# Binder mutations at the interface with an Actinomycetota peptidase S26 domain-containing protein

The target is a peptidase S26 domain-containing protein from Actinomycetota.

Target sequence: MSGNQAPRGWPLRIFRVDGESMRPTLSPGGWLVGFRDGREPKRDQIRVFRDPSKSTRWLVKRVGDVQPSSHGAIFEARSDNPRARYASDSHDFGPVRAEGSYRVVWRFAGRQPR

Starting minibinder sequence: NEYEKKIREFGKAIVKVAVKGGEPKKYFRYQDKNGNVRETPFSEKNREYLRIIYKIVSSDNPPSEKQKKELLKALRAIRDFAIENFPVEDVIS

Folding the sequences together gives this model.
Amino acid sequence: MSGNQAPRGWPLRIFRVDGESMRPTLSPGGWLVGFRDGREPKRDQIRVFRDPSKSTRWLVKRVGDVQPSSHGAIFEARSDNPRARYASDSHDFGPVRAEGSYRVVWRFAGRQPR
Amino acid sequence: NEYEKKIREFGKAIVKVAVKGGEPKKYFRYQDKNGNVRETPFSEKNREYLRIIYKIVSSDNPPSEKQKKELLKALRAIRDFAIENFPVEDVIS
């Protein structure tokens, strides 16, 4: 009988993009390779993190301002698409902890977008 | 170019998780959709590709044009392995 252990997440994850808020940088149907990196978030990185308001899903956003905190570095999450002003970002859920987030290190198209 | 820089960054990330002490690991570990940690063996062919990646990205010297082509081929093979074997997570932008 396998017990529940506190598994260490695999440091490399693959994500399939949905949604429009990171256009033109990311398009729906695209793929991302994320590397778990809780240290030194830097402005303009792209990171994947658990939605602070719905922890069962992942979000991907641009890193804006970075600040230290008692729980490690935190960052503002921002959308690249100016026409997606209604998409959730740090205006809605506040700063995001870098711990547990995945820095996008490679992205590639799933279908040929225009 | 930017694509080449991203390829090297991906290569370094692969080495961090799949190579220890200069040798490819025999297994990779991942979480399945239920959160359980699983292990799947690397094939010998993929371990050969991991050796190529390690050799190129661990060098202090910039890669030659031949090495860049070898690196890209190896990384594509590991990418394809990962897509076929790792859970793919949906992400909302």

All structures and outcomes here are computed predictions, and none has been checked by experiment.

## The binder's C-terminal strand

The first design combines p.Ile14Val, p.Arg79Met and p.Val91Tyr, and predicted affinity decreases sharply. In the starting binder, Val91 hydrogen-bonds through its backbone to target Arg16 and Asp18, and nestles among target Phe15, Val17, Val48, Trp58, Leu59 and Val60. Binder Arg79 lies against target Trp106 and Phe108, while binder Ile14 only grazes target Leu12. The variant has no reliable pose. Tyrosine may be too large for the valine's pocket, though the other mutations could contribute.

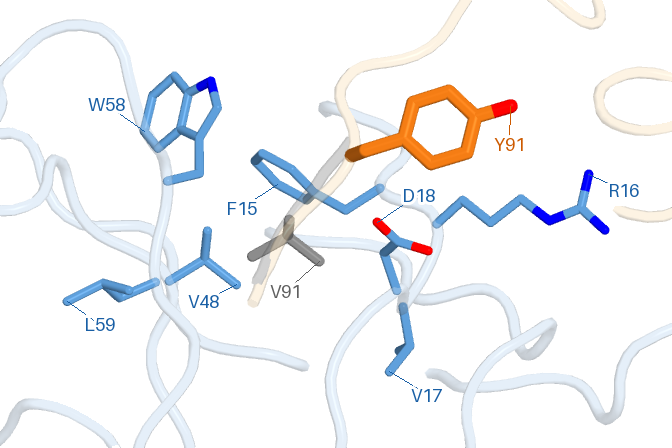
Close-up of p.Val91Tyr, with the old side chain in gray, the new one in orange and target residues, including Phe15, Val17 and Trp58, in blue. Each close-up shows one of several predicted models, with close polar atoms joined by dashes; only those that persist from model to model count as bonds in the text.

Again from the starting sequence, p.Glu9Trp, p.Val17Leu and p.Val91Arg together are predicted to diminish binding greatly. Beforehand, binder Glu9 forms a salt bridge with target Arg103, and binder Val17 touches target Trp10 and Pro11. The new contacts are uncertain, but burying a long, charged arginine in the hydrophobic pocket is a plausible cost.

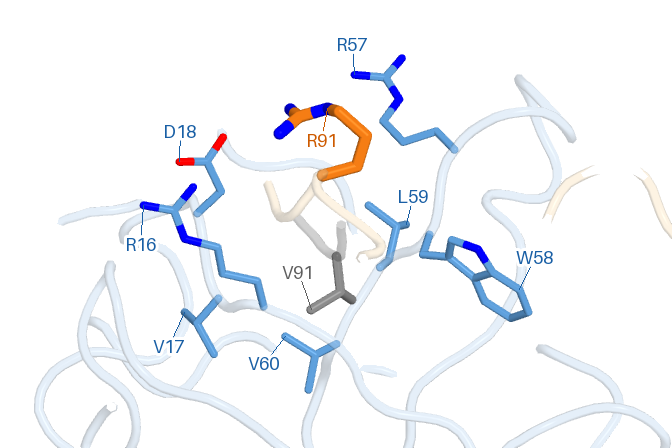
The p.Val91Arg site with target Val17, Asp18, Trp58 and Val60.

A design with p.Phe10Leu, p.Gln31Trp, p.Val91Ile and p.Ile92Leu ranks worse than the start. Originally, binder Phe10 rests on target Leu12, Val33 and Trp106, binder Gln31 meets target Pro7, and binder Ile92 pairs its backbone with target Trp58 and Val60. Both strand mutations keep their hydrophobic character, so shape may matter, but without a dependable model of the complex no single mutation can be blamed.

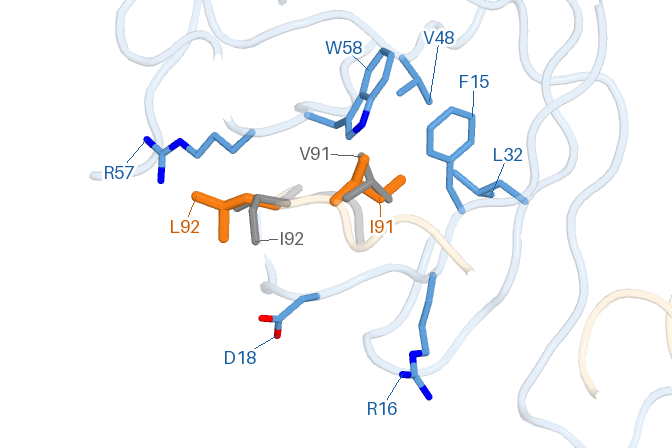
Mutations p.Val91Ile and p.Ile92Leu beside target Phe15, Leu32, Val48 and Trp58.

## The helices and the loop after the third helix

On its own, p.Ile83Pro is expected to hurt binding badly. Ile83, in the binder's third helix, leans on target Trp31 and Phe108, and the proline variant cannot be placed with certainty. Proline lacks the amide hydrogen that helical hydrogen bonding needs, so it probably distorts the helix as well as removing hydrophobic surface.

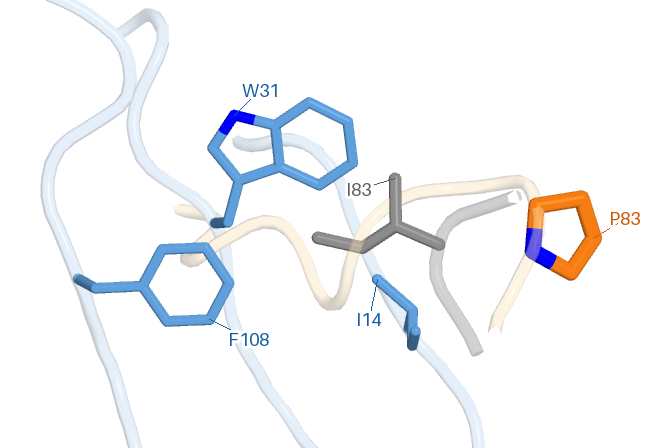
The p.Ile83Pro variant laid onto the earlier design's pose, with target Ile14, Trp31 and Phe108.

With p.Phe86Met, predicted affinity is much higher than at the start. In this binder loop, phenylalanine contacts target Trp10, whereas methionine reaches target Ile14 too. Its flexible, unbranched side chain likely follows this hydrophobic surface better than a rigid ring, and the gain comes even though binder Gln31 leaves target Pro7. This becomes the best design so far.

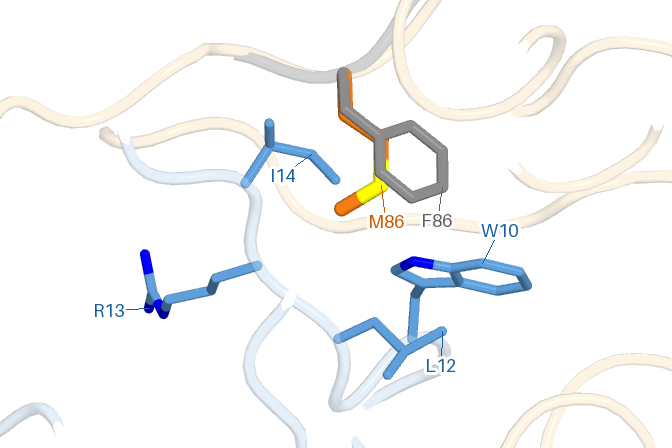
Mutation p.Phe86Met next to target Trp10, Leu12, Arg13 and Ile14.

Adding p.Tyr3Glu, p.Lys6Gln, p.Ile7Ala and p.Ile83Val is predicted to boost binding strongly. Positions 3, 6 and 7 of the binder's first helix now all meet target Trp106. Binder Lys6 had placed a positive charge near target Arg107; the neutral Gln6 instead hydrogen-bonds to that arginine's backbone, and binder Glu2 gains a salt bridge to it. Binder position 83 keeps target Ile14 while trading target Phe108 and Pro113 for Trp31 and Arg111. Less repulsion and a closer helix fit may both help, though their shares are unknown. All four mutations join Met86 in the best design so far.

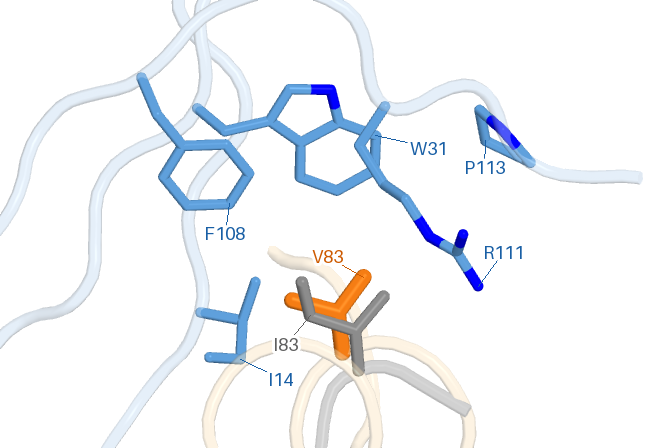
Mutation p.Ile83Val among target Ile14, Trp31, Phe108, Arg111 and Pro113.

## The strand pairing and the surfaces around target Trp10 and Trp106

The combination of p.Tyr30Trp, p.Gln31Phe, p.Met86Leu and p.Val91Arg ranks far worse than the best design so far. Binder Arg91 no longer fills the pocket, and binder residues 91 to 93 lose backbone pairing with the target. Binder Trp30 only skims target Trp10, where tyrosine had rested, and binder Phe31 exchanges a hydrogen bond to target Arg13 for contact with target Arg8 and Gly9. Since binder Leu86 keeps methionine's partners, the disrupted strand seems the likeliest cause.

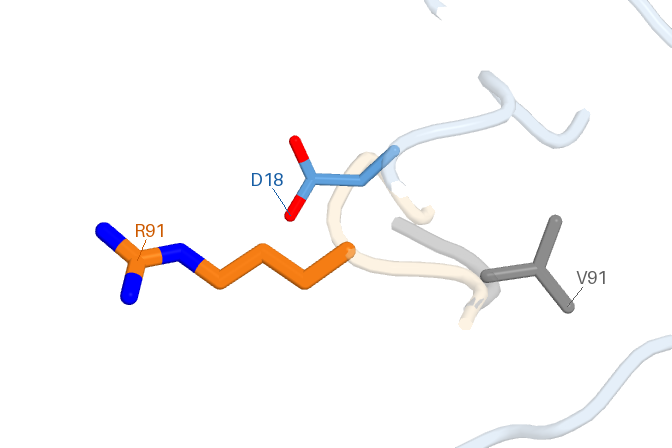
Mutation p.Val91Arg near target Asp18, with the old binder laid onto the new pose.

The charge reversal p.Glu3Arg lowers predicted affinity. Binder Glu3 sits against target Trp106, which arginine hardly reaches. Binder Arg76 also loses that tryptophan, and the salt bridge from binder Glu2 to target Arg107 disappears. A positive charge on this end of the helix is probably unwelcome so near the target's arginine.

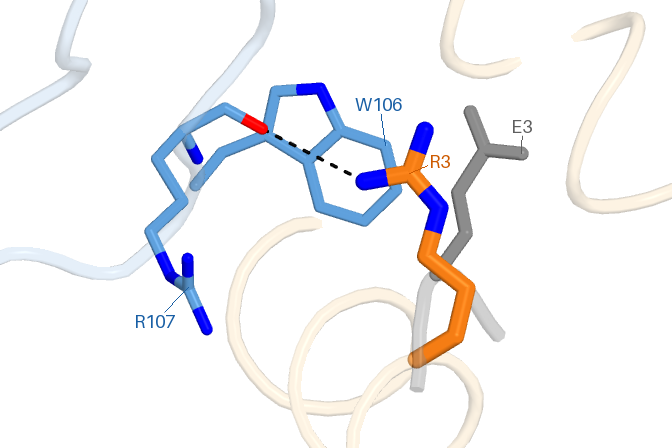
The p.Glu3Arg site with target Trp106 and Arg107.

When p.Gln6Asp, p.Tyr30Ile and p.Val91Trp come together, predicted affinity decreases steeply. Binder Asp6 gains a salt bridge to target Arg107, but binder Ile30 has little contact with target Trp10. Binder Trp91 lies on target Arg16 and Asp18 instead of the hydrophobic pocket residues, and backbone hydrogen bonds are lost at binder positions 89, 91 and 92. A new salt bridge apparently cannot offset a poorly seated strand.

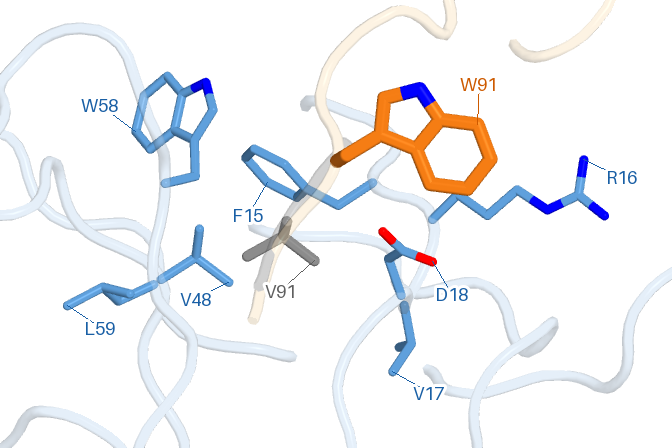
Mutation p.Val91Trp with target Phe15, Arg16, Asp18 and Trp58.

A design carrying p.Phe28Met, p.Ala82Arg and p.Ile92Tyr has much lower predicted affinity. Binder Met28 still touches target Trp10, and binder Arg82 now reaches it too. Binder Tyr92 preserves the strand pairing and adds target Gly19 and Arg57, while binder Met86 loses target Ile14. The contacts do not clearly explain so large a drop, although a charge beside the hydrophobic patch that Met86 occupies may be costly.

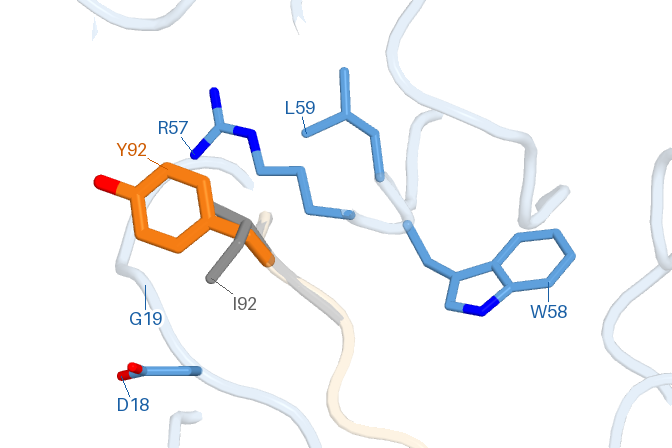
Mutation p.Ile92Tyr alongside target Asp18, Gly19, Arg57 and Leu59.

Reversing a charge with p.Glu9Lys leaves predicted affinity about the same. The binder's lysine keeps glutamate's contact with target Val105 but gives up the salt bridge to target Arg103. That bridge seems to contribute little, as is common when water competes for charged groups.

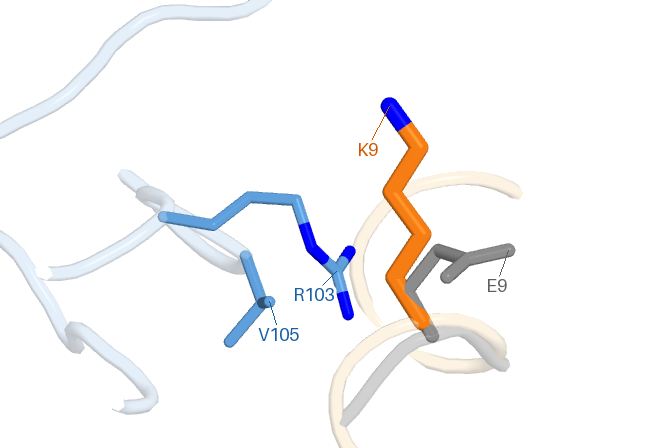
The p.Glu9Lys site facing target Arg103 and Val105.

Together, p.Phe10Ser, p.Ile14Val, p.Asp32Leu and p.Arg76Val are predicted to diminish binding severely. In the best design so far, binder Phe10 covers target Val33, Val105 and Trp106, and binder Arg76 also leans on Trp106. Binder Ile14 makes only marginal contact, and binder Asp32 none that persists. No trustworthy pose emerges for the variant. Replacing an aromatic ring with a small polar serine is the leading suspect, but that mutation is not isolated.

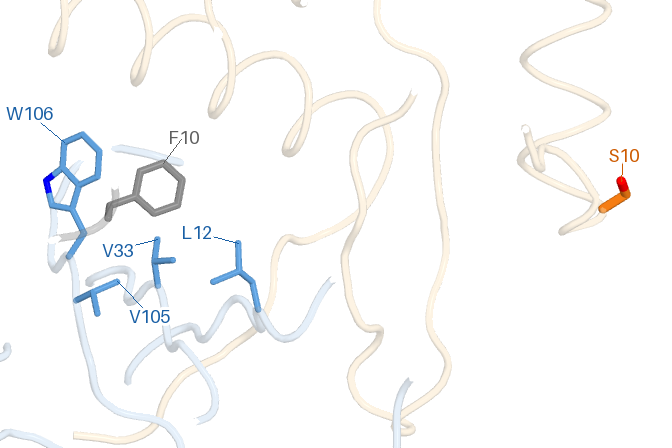
The p.Phe10Ser variant overlaid on the earlier design's pose, with target Leu12, Val33, Val105 and Trp106.

## The patch around target Ile14

With p.Ala82Met, the design ranks about level with the best design so far. The binder's alanine just brushes target Ile14, whereas methionine settles against target Leu12 and Ile14. Other hydrophobic contacts appear, but binder Leu72 loses target Trp106. Extra contact need not raise predicted affinity, and Ala82 stays.

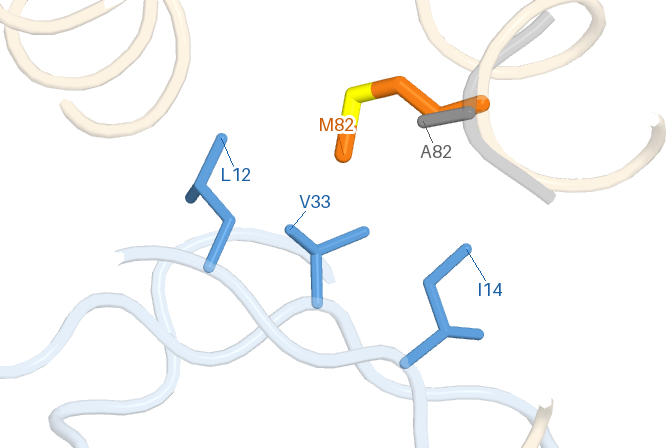
Mutation p.Ala82Met near target Leu12, Ile14 and Val33.

The set p.Val17Ser, p.Lys25Val, p.Lys33Arg and p.Val83Ile is expected to hurt binding greatly. Binder Ser17 remains on target Trp10 and Pro11 and adds a hydrogen bond to the tryptophan, while binder Ile83 swaps target Arg111 for Phe108. Binder loop positions 25 and 33 have no lasting target contact before or after. Elsewhere, binder Tyr30, Arg79 and Met86 lose target Trp10, Trp106 and Leu12, respectively. These scattered losses may matter, but other contacts form, so the cause is unclear.

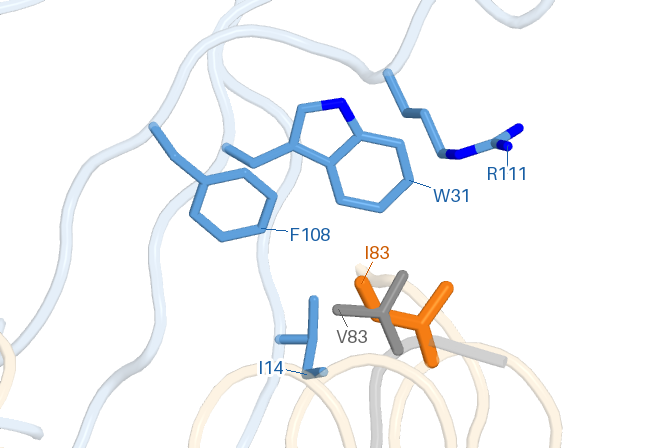
Mutation p.Val83Ile with target Ile14, Trp31, Phe108 and Arg111.

After p.Pro87Ala, predicted affinity is essentially unchanged. Either residue in this binder loop only grazes target Ile14, and neighboring contacts are both gained and lost. Proline's rigidity appears dispensable here, but the mutation is not carried forward.

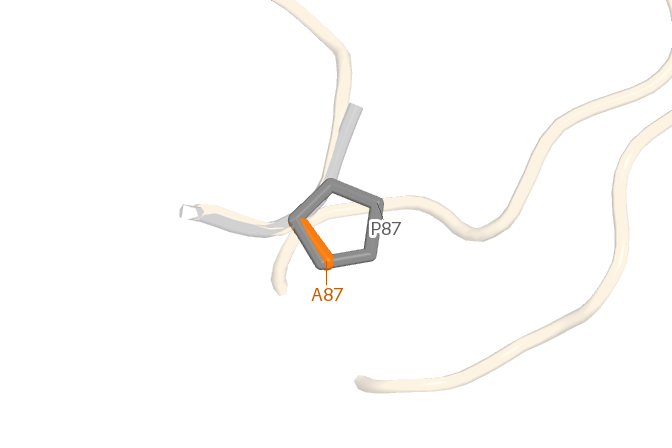
Mutation p.Pro87Ala, with no target residue close enough to be drawn.

## The contacts near target Arg57 and Trp106

Combining p.Asn34His, p.Leu75Ala and p.Ile92Trp increases predicted affinity over the best design so far. Binder Trp92 keeps isoleucine's backbone bonds to target Trp58 and Val60 and its contacts with target Asp18 and Leu59, and adds target Arg57. Binder Ala75 touches target Trp106 as leucine did, and binder position 34 has no stable target contact either way. Binder Val37 replaces Tyr30 against target Trp10. An indole beside an arginine is often favorable, but tyrosine also reached Arg57 in a design that ranked far worse, so tryptophan cannot take sole credit. All three mutations are kept.

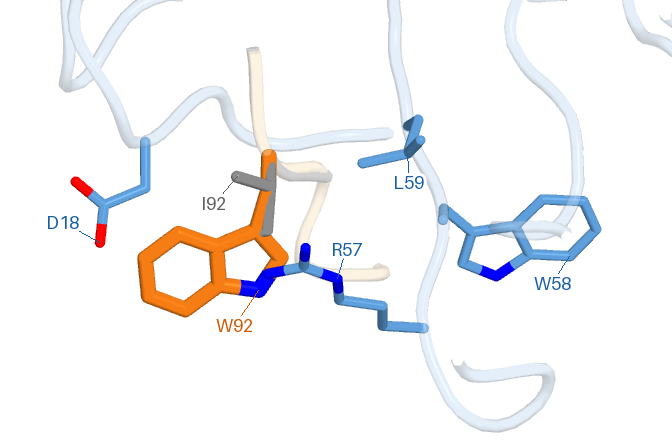
Mutation p.Ile92Trp beside target Asp18, Arg57, Trp58 and Leu59.

## The whole interface

The best design overall carries p.Tyr3Glu, p.Lys6Gln, p.Ile7Ala, p.Asn34His, p.Leu75Ala, p.Ile83Val, p.Phe86Met and p.Ile92Trp. It ranks far better than the start, and its interface is predicted with confidence.

Final sequence: NEEEKQAREFGKAIVKVAVKGGEPKKYFRYQDKHGNVRETPFSEKNREYLRIIYKIVSSDNPPSEKQKKELLKAARAIRDFAVENMPVEDVWS

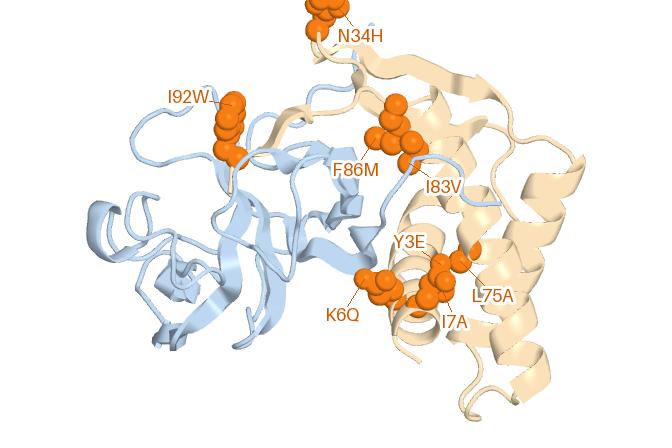
The whole final complex, with the target in pale blue, the binder in pale orange and side chains that differ from the start as orange spheres.

The predictions favor a binder whose residues 89 to 93 pair with the target's backbone, with a compact valine at position 91 in the hydrophobic pocket. Every design with a larger residue there ranks worse, although each also carries other mutations. Binder position 92, by contrast, has room for tryptophan.

On the patch formed by target Trp10, Leu12 and Ile14, they favor flexible methionine over phenylalanine at binder position 86, the only gain traced to a single mutation. Nearby binder position 83 suits an aliphatic residue such as valine, and proline is best avoided there.

Around target Trp106, the favored binder keeps aromatic Phe10 and the long side chains of Arg76 and Arg79, with small alanines at positions 7 and 75. Near target Arg107, the predictions prefer Glu3 and Gln6 on the binder and argue against positive charge at those positions. They are largely indifferent to lysine at binder position 9, methionine at 82 and alanine at 87.